# Substitutions at an antibody interface with a Methanoregula protein

A single loop lysine on the target meets three residues of the starting antibody: a leucine, a tyrosine and an aspartate. The target is a protein from an unclassified Methanoregula, annotated as dinitrogenase iron-molybdenum cofactor, and the sequence may be one domain of it. All structures and binding outcomes here are computed predictions, and none comes from an assay.

Target sequence: MKICITARGKTLDSAFERHFARTPFFIFYDTETRKSEAILNGFVISDTRIGQNAVRLLKNNGLDAVITGEIGENARALLTGANIALHLFSDTGTIRQVISEYLKSQEQNALSGTARPT

Starting antibody Fv: VH: QVQLVQSGAEVKKPGASVKVSCKASGYTSNAANINWMRQAPGQGLEWMGWIFPLNGEATYADKFQGRVTFTLDTSISTAYMELSRLRSDDTAVYYCARWSLRLNEPDYDKWGQGTLVTVSS VL: DVVMTQSPLSLPVTLGQPASISCRSSQSVGDDAGVNYLHWYLQKPGQSPQLLIYLGSDRAWGVPDRFSGSGSGTDFTLKISRVEAEDVGVYYCMQTLQLPFTFGQGTKLEIK

Computed backbone of the complex, before any changes:
Amino acid sequence: MKICITARGKTLDSAFERHFARTPFFIFYDTETRKSEAILNGFVISDTRIGQNAVRLLKNNGLDAVITGEIGENARALLTGANIALHLFSDTGTIRQVISEYLKSQEQNALSGTARPT
Amino acid sequence: QVQLVQSGAEVKKPGASVKVSCKASGYTSNAANINWMRQAPGQGLEWMGWIFPLNGEATYADKFQGRVTFTLDTSISTAYMELSRLRSDDTAVYYCARWSLRLNEPDYDKWGQGTLVTVSS
Amino acid sequence: DVVMTQSPLSLPVTLGQPASISCRSSQSVGDDAGVNYLHWYLQKPGQSPQLLIYLGSDRAWGVPDRFSGSGSGTDFTLKISRVEAEDVGVYYCMQTLQLPFTFGQGTKLEIK
Repeated sequence: MKICITARGKTLDSAFERHFARTPFFIFYDTETRKSEAILNGFVISDTRIGQNAVRLLKNNGLDAVITGEIGENARALLTGANIALHLFSDTGTIRQVISEYLKSQEQNALSGTARPT
Repeated sequence: QVQLVQSGAEVKKPGASVKVSCKASGYTSNAANINWMRQAPGQGLEWMGWIFPLNGEATYADKFQGRVTFTLDTSISTAYMELSRLRSDDTAVYYCARWSLRLNEPDYDKWGQGTLVTVSS
Repeated sequence: DVVMTQSPLSLPVTLGQPASISCRSSQSVGDDAGVNYLHWYLQKPGQSPQLLIYLGSDRAWGVPDRFSGSGSGTDFTLKISRVEAEDVGVYYCMQTLQLPFTFGQGTKLEIK
């Protein structure tokens, strides 16, 4: 599966960024290949539609889920409409730690019989 | 590889308009913007604004607001810059540049060859 | 507008010697995450500008490791550890934190 994590830097050792629309980077991570890619959230802070444009970018890249800390109602609705799952992370840590916690929570759901049908 | 090919040099009179084209070729990602810059003879670089192909939205530097328009024709992979009410101090080489948001791409910063626009009476 | 000030404006260098170019901004070009939206370009004679360094210190693809960028906030430096003949041209810093994006005046590097 492909997941997106809001980040303060370009690598898996970078700090997690809790703000969805104003994050400087999105880290795309493929859980099967364990490959990552850093995406700059624009070269400049846009005056309008920051959240809408972020969701367009994520939709065009085939993401299954987003891990972030805070997200506005409009962006959340757009993620839902794009069939992109939202996982809220309320702690601090590196991108690597956030991915590890997310995958552990997904494994726990599968063991309890709450795994999604494909 | 990504290439940006601009239209040829133009000579204009004050008060006229000019429209410069910028055609992209090769493989390009859709996670990029098209910027426009200019450089007066013997002078430095000046950013004029950009347009996002993803949503077709343009942003203009305040200095050019009201005189410049950026457009796209996605059917032919071409961006346009139109500058109106030309003055002699608009004489410059005009550049388009594609700036990718994907930081791991080898071609994430590509510039056209430039277009000389001369405004003289 | 964020004013970008380069020094020196003219930089004659002997081949094989180091070179250093300073760029100072009138206000910070770093965001709350500590990302520096400061980039370095080289315009070789008769050519379009080409990216050397992005985000303060990251080398663009294919740029030799003799080029390095450092600094944060308002003060940035481009260093060339050993100048080669192909390094001749005009160097520009550029910020992309605030609209409008702005360039420094340029530093002309030439061989003595």

H: and L: mark the heavy and light chains, each numbered sequentially, while target residues carry no prefix. Each variant is built from and compared with the incumbent, the best design so far.

## H:R102→I, L:D31→V and L:D58→N

H:R102, in CDR-H3, lies against E37 and I39, forms a salt bridge with E37 and hydrogen-bonds to N61. L:D31 in CDR-L1 grazes P24, and L:D58 in CDR-L2 pairs with the loop lysine, K10. As I read the prediction, this combination is a large loss for binding. No reliable bound arrangement emerges. Removing two salt bridges is a plausible cause, though the three effects cannot be separated.

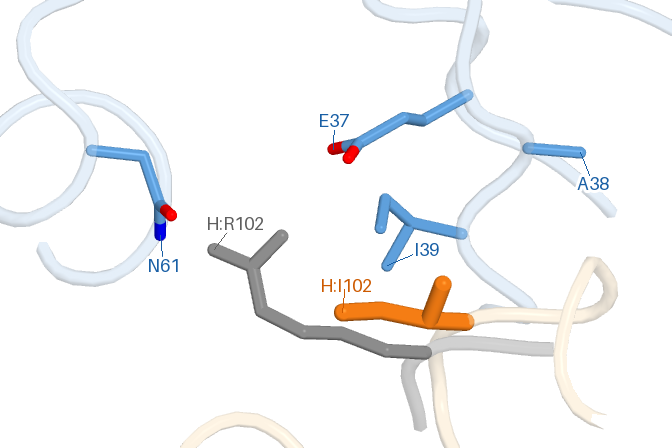
H:R102→I near E37, A38, I39 and N61, with the old side chain gray, the new one orange and target residues blue. Dashes in these pictures mark polar contacts in a single prediction; the text goes by what most predictions agree on, which may be fewer bonds.

## H:W99→I

H:W99, early in CDR-H3, has no persistent target contact. Were the binder to take on isoleucine here, the predicted result would be a large loss of binding. The antibody no longer docks convincingly. Contacts do not explain this, but the tryptophan may support the loop's shape.

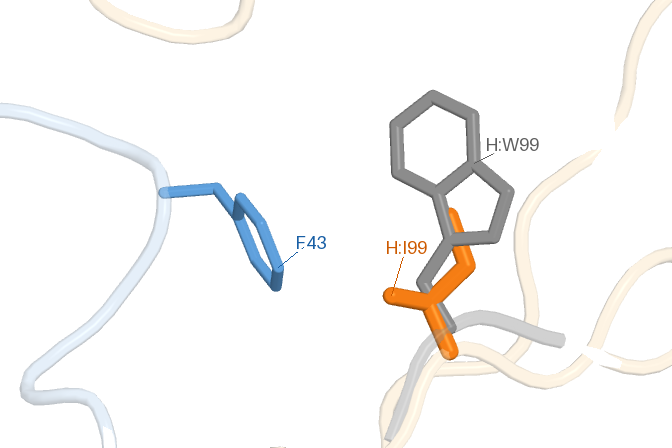
H:W99→I with target residue F43.

## H:R102→Y

Tyrosine replaces the arginine that engages E37, I39 and N61. For binding to the target, this substitution is predicted to be very harmful. The complex becomes uncertain, perhaps because a neutral ring cannot reproduce the charge pairing with E37.

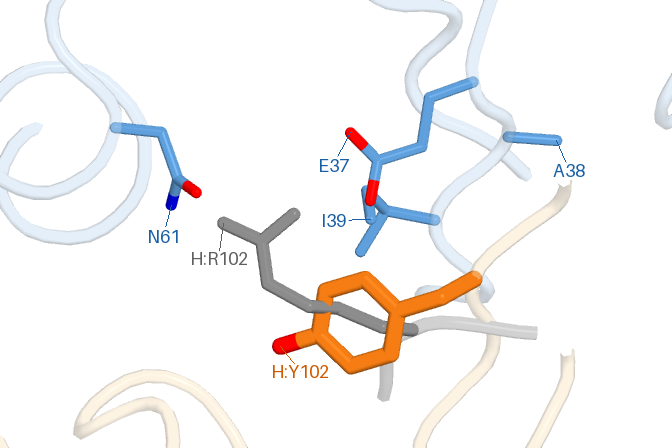
H:R102→Y beside target residues E37, A38, I39 and N61.

## H:W99→F, H:S100→W and L:V35→A

Neither CDR-H3 residue touches the target consistently, whereas L:V35 in CDR-L1 rests on P24 and F25. I read the computed outcome as a major loss for binding. No dependable placement is found. A distorted heavy-chain loop or reduced nonpolar contact with F25 could each contribute.

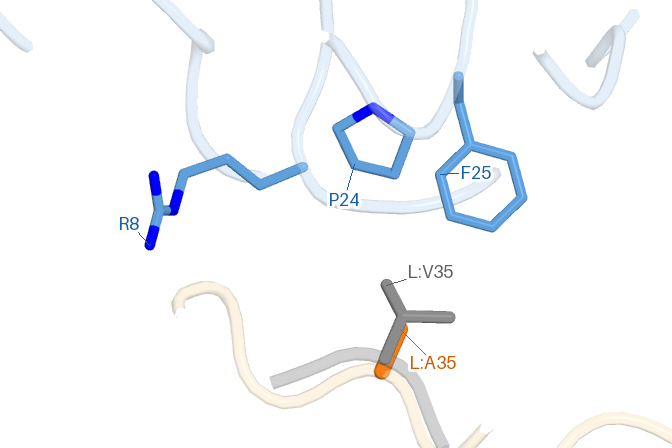
L:V35→A, overlaid on the incumbent's pose, with target residues R8, P24 and F25.

## H:S100→F, L:Y37→F and L:D58→Q

H:S100 lacks a stable target partner, L:Y37 in CDR-L1 brushes P24 and L40, and L:D58 pairs with K10. Were the binder to adopt all three substitutions, binding would be expected to fall sharply. The binding geometry is unresolved, leaving added bulk, a missing hydroxyl and a lost charge as possible causes.

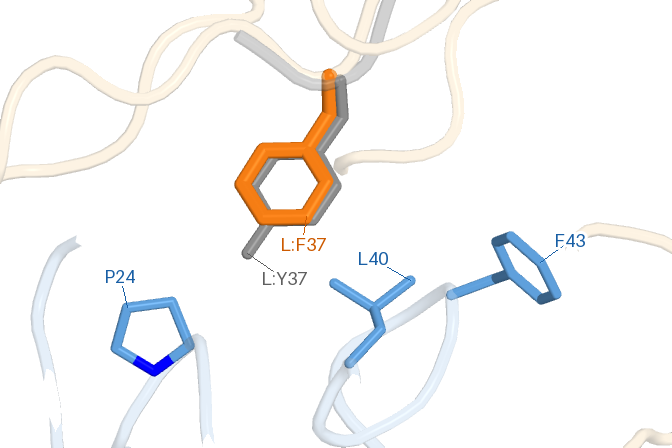
L:Y37→F, overlaid on the incumbent's pose, with target residues P24, L40 and F43.

## H:W99→G, H:L103→G and L:A33→R

H:W99 makes no lasting target contact, but H:L103 nestles against K10, F25 and L40 and shares a backbone hydrogen bond with A38. L:A33 in CDR-L1 touches R8 and P24. For modelled binding, the set is severely harmful. No credible complex results. Two glycines may loosen CDR-H3, and the arginine may be repelled by R8.

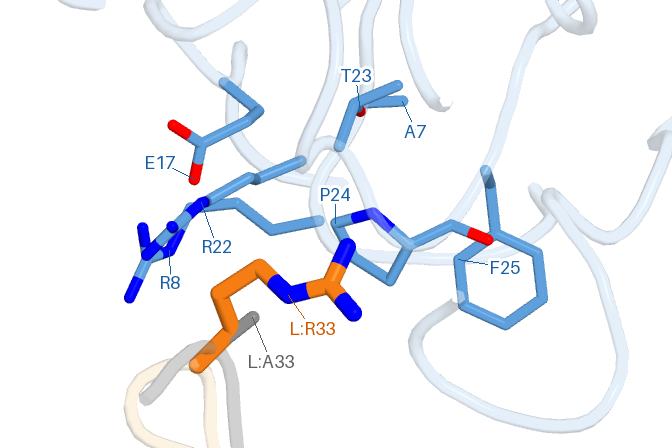
L:A33→R, overlaid on the incumbent's pose, with target residues including R8, R22, P24 and F25.

## H:R102→M

Methionine takes the place of the arginine that lies along I39 and bonds to E37 and N61. The way I see it, this is a large predicted loss for binding. The antibody cannot be placed with confidence. Since flexible methionine and aromatic tyrosine both fare badly, the charged, hydrogen-bonding tip of arginine probably matters.

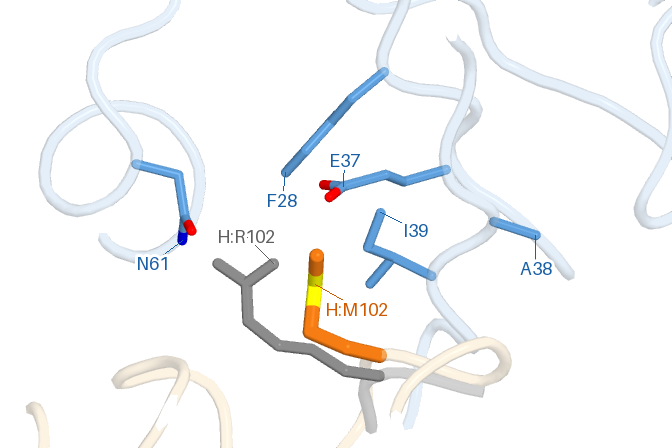
H:R102→M among target residues F28, E37, A38, I39 and N61.

## H:S100→D, L:D31→N and L:L99→I

L:D31 skims P24, while H:S100 and the CDR-L3 residue L:L99 have no regular target contact. Were the binder to take on these substitutions, the computed result would be a loss of binding.

L:I99 now meets V44, L:N31 grazes R22 and P24, and H:D100 remains unengaged. Elsewhere, H:F52 reaches N53 and L:D32 forms a salt bridge with R22, but H:E105 comes close to E37. Repulsion between those glutamates may outweigh the gains, although no single substitution can be blamed.

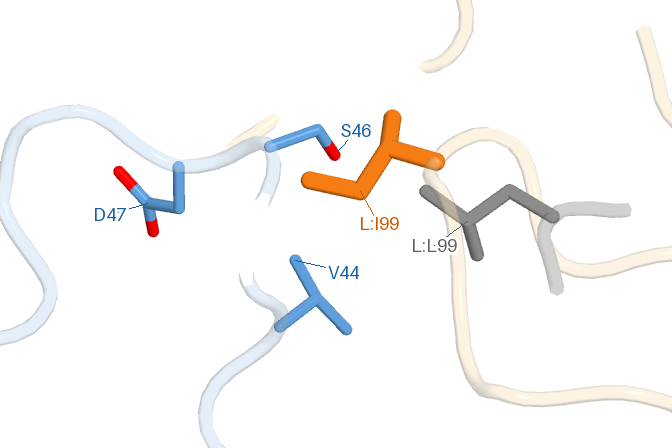
L:L99→I near target residues V44, S46 and D47.

## L:D58→Q

This variant changes only the aspartate that forms a salt bridge with K10. For binding to the target, glutamine is predicted to be highly detrimental. No well-defined complex remains. An amide can hydrogen-bond but carries no charge, which suggests that K10 needs an acidic partner.

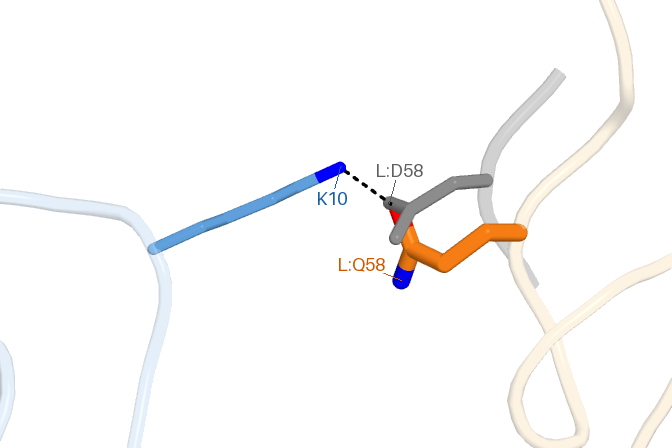
L:D58→Q with target residue K10.

## L:L99→R

The leucine at this CDR-L3 position has no sustained contact with the target. As I read the prediction, arginine is a gain for binding. L:R99 lies against I45 and hydrogen-bonds to its backbone, and H:W50 in CDR-H2 also meets I45. Arginine's reach and hydrogen-bond donors probably secure a segment that leucine cannot hold. This variant becomes the incumbent.

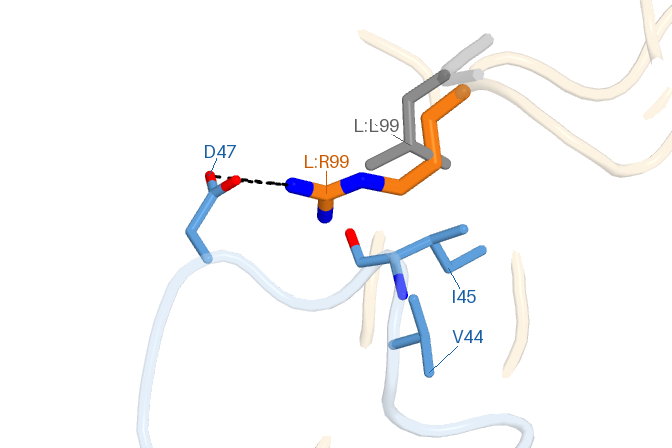
L:L99→R near target residues V44, I45 and D47.

## H:L101→F, H:R102→F and L:D58→N

H:L101 in CDR-H3 shares a backbone hydrogen bond with L40. H:R102 touches I39 and pairs with E37, as L:D58 does with K10. Were the binder to accept this trio, a steep loss of binding would be expected. Docking is indeterminate, consistent with the removal of both salt bridges, and the effect of H:F101 itself is unknown.

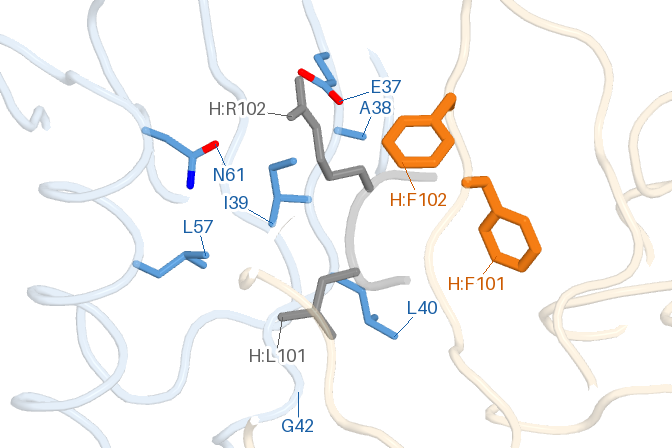
H:L101→F and H:R102→F, overlaid on the incumbent's pose, with target residues including E37, I39, L40 and N61.

## H:N33→S, H:L101→M and H:N104→S

H:N33 in CDR-H1 has no consistent target partner, H:L101 bonds to the L40 backbone, and H:N104 in CDR-H3 leans on E37. For predicted binding, the combination is beneficial.

H:M101 keeps the backbone bond and spreads over I39, L40, N41 and F43. H:S104 stays against E37 and adds a hydrogen bond, while H:S33 remains unengaged. Flexible methionine may follow this surface better than branched leucine, and the serine hydroxyl may also help, but neither effect is isolated. All three substitutions carry forward.

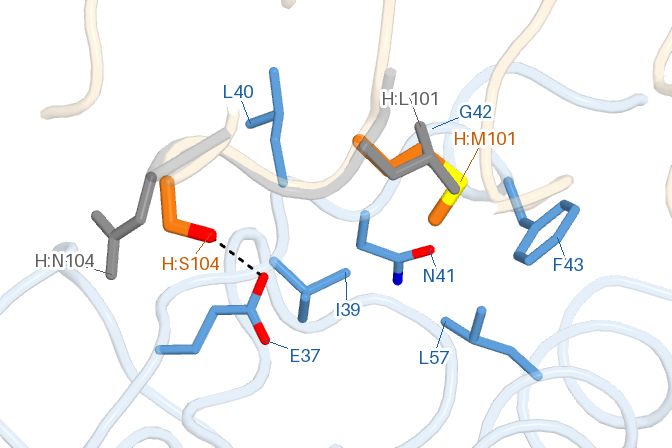
H:L101→M and H:N104→S with target residues including E37, I39, L40, N41 and F43.

## H:L54→I, L:L97→R and L:F101→L

H:L54 in CDR-H2 contacts F43, R56, L57 and N60. In CDR-L3, L:L97 brushes I45 and L:F101 presses against it. I see these substitutions together as a computed gain for binding.

H:I54 retains all but N60, and L:R97 and L:L101 only graze I45. H:W50 gains contact with S46 and H:M101 with G42, while L:R99 trades a salt bridge with D47 for a hydrogen bond to the S46 backbone. The substituted residues' own contacts do not explain the gain, which may come from their neighbours settling differently. This variant becomes the incumbent.

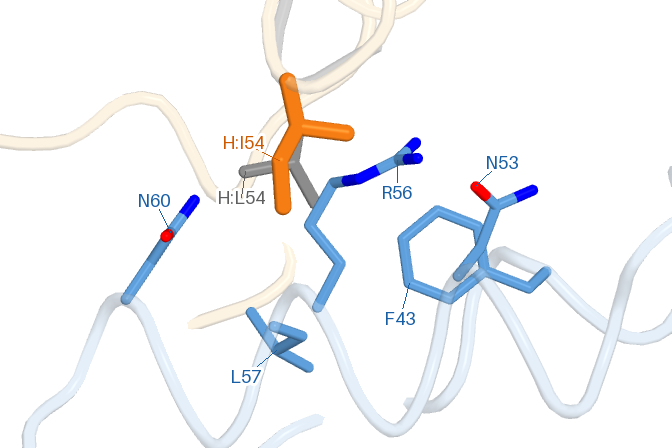
H:L54→I among target residues F43, N53, R56, L57 and N60.

## H:S104→Y, L:D58→N and L:L101→Y

H:S104 hydrogen-bonds to E37, L:D58 pairs with K10, and L:L101 lightly touches I45. Were the binder to take on these changes, the modelled result would be much weaker binding. No trustworthy arrangement appears. Losing the charge opposite K10 may suffice, though either tyrosine could also crowd its surroundings.

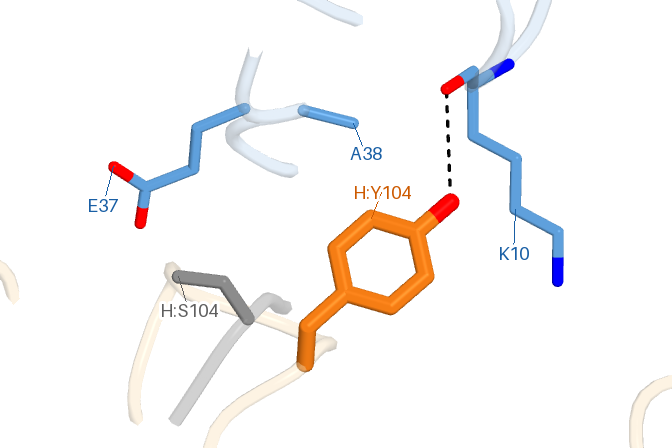
H:S104→Y near target residues K10, E37 and A38.

## H:N55→Q, H:M101→H and L:L101→K

H:N55 in CDR-H2 hydrogen-bonds to N53, H:M101 covers I39 through F43, and L:L101 skims I45. For binding to the target, this set is predicted to be very harmful.

H:Q55 touches N53 and R56 without the hydrogen bond. H:H101 keeps the L40 backbone bond and adds another, but packs only against F43, and L:K101 has no stable contact. H:W50 also loses S46, H:I54 loses F43, and L:R99 loses its bond to the I45 backbone. This widespread loosening probably accounts for the decline, and the incumbent stays.

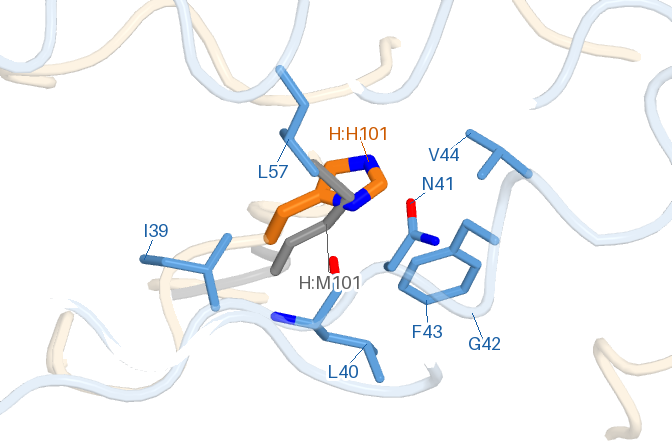
H:M101→H with target residues I39 through V44 and L57.

## The resulting design and what the target favors

The best design carries H:N33→S, H:L54→I, H:L101→M, H:N104→S, L:L97→R, L:L99→R and L:F101→L. It is predicted to bind far better than the start, with a confidently modelled interface.

Final sequence: VH: QVQLVQSGAEVKKPGASVKVSCKASGYTSNAASINWMRQAPGQGLEWMGWIFPINGEATYADKFQGRVTFTLDTSISTAYMELSRLRSDDTAVYYCARWSMRLSEPDYDKWGQGTLVTVSS VL: DVVMTQSPLSLPVTLGQPASISCRSSQSVGDDAGVNYLHWYLQKPGQSPQLLIYLGSDRAWGVPDRFSGSGSGTDFTLKISRVEAEDVGVYYCMQTRQRPLTFGQGTKLEIK

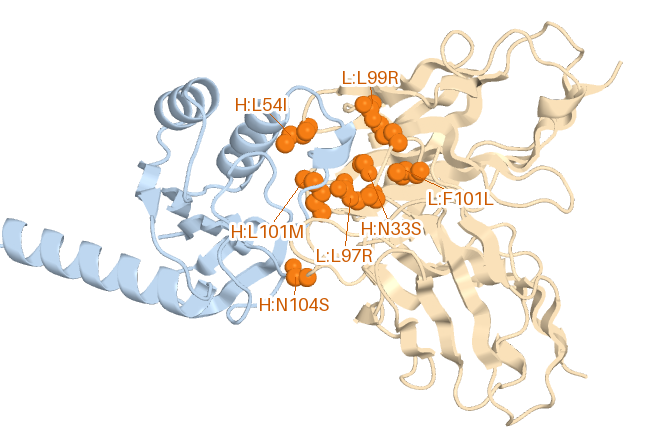
The final complex, with the target pale blue, the binder pale orange and side chains that differ from the start as orange spheres.

The predictions favor a CDR-H3 that pairs with the target strand, through backbone bonds from H:M101 to L40 and H:L103 to A38. Single substitutions support three charged side chains: H:R102 opposite E37, L:D58 opposite K10, and L:R99 reaching the backbone around I45. Grouped substitutions suggest, less firmly, a flexible nonpolar residue at H:101 and a small hydrogen-bond donor at H:104.

In the favored design, nonpolar side chains cover the target's hydrophobic residues: H:L103, L:V35 and L:L55 on F25, H:F52, H:I54 and H:M101 on F43, and H:W50 on I45. Polar links join H:N55 to N53, H:E57 to R49 and L:Y54 to K10. The predictions argue against neutralizing H:R102 or L:D58, and against replacing H:W99, even though it makes no persistent contact with the target.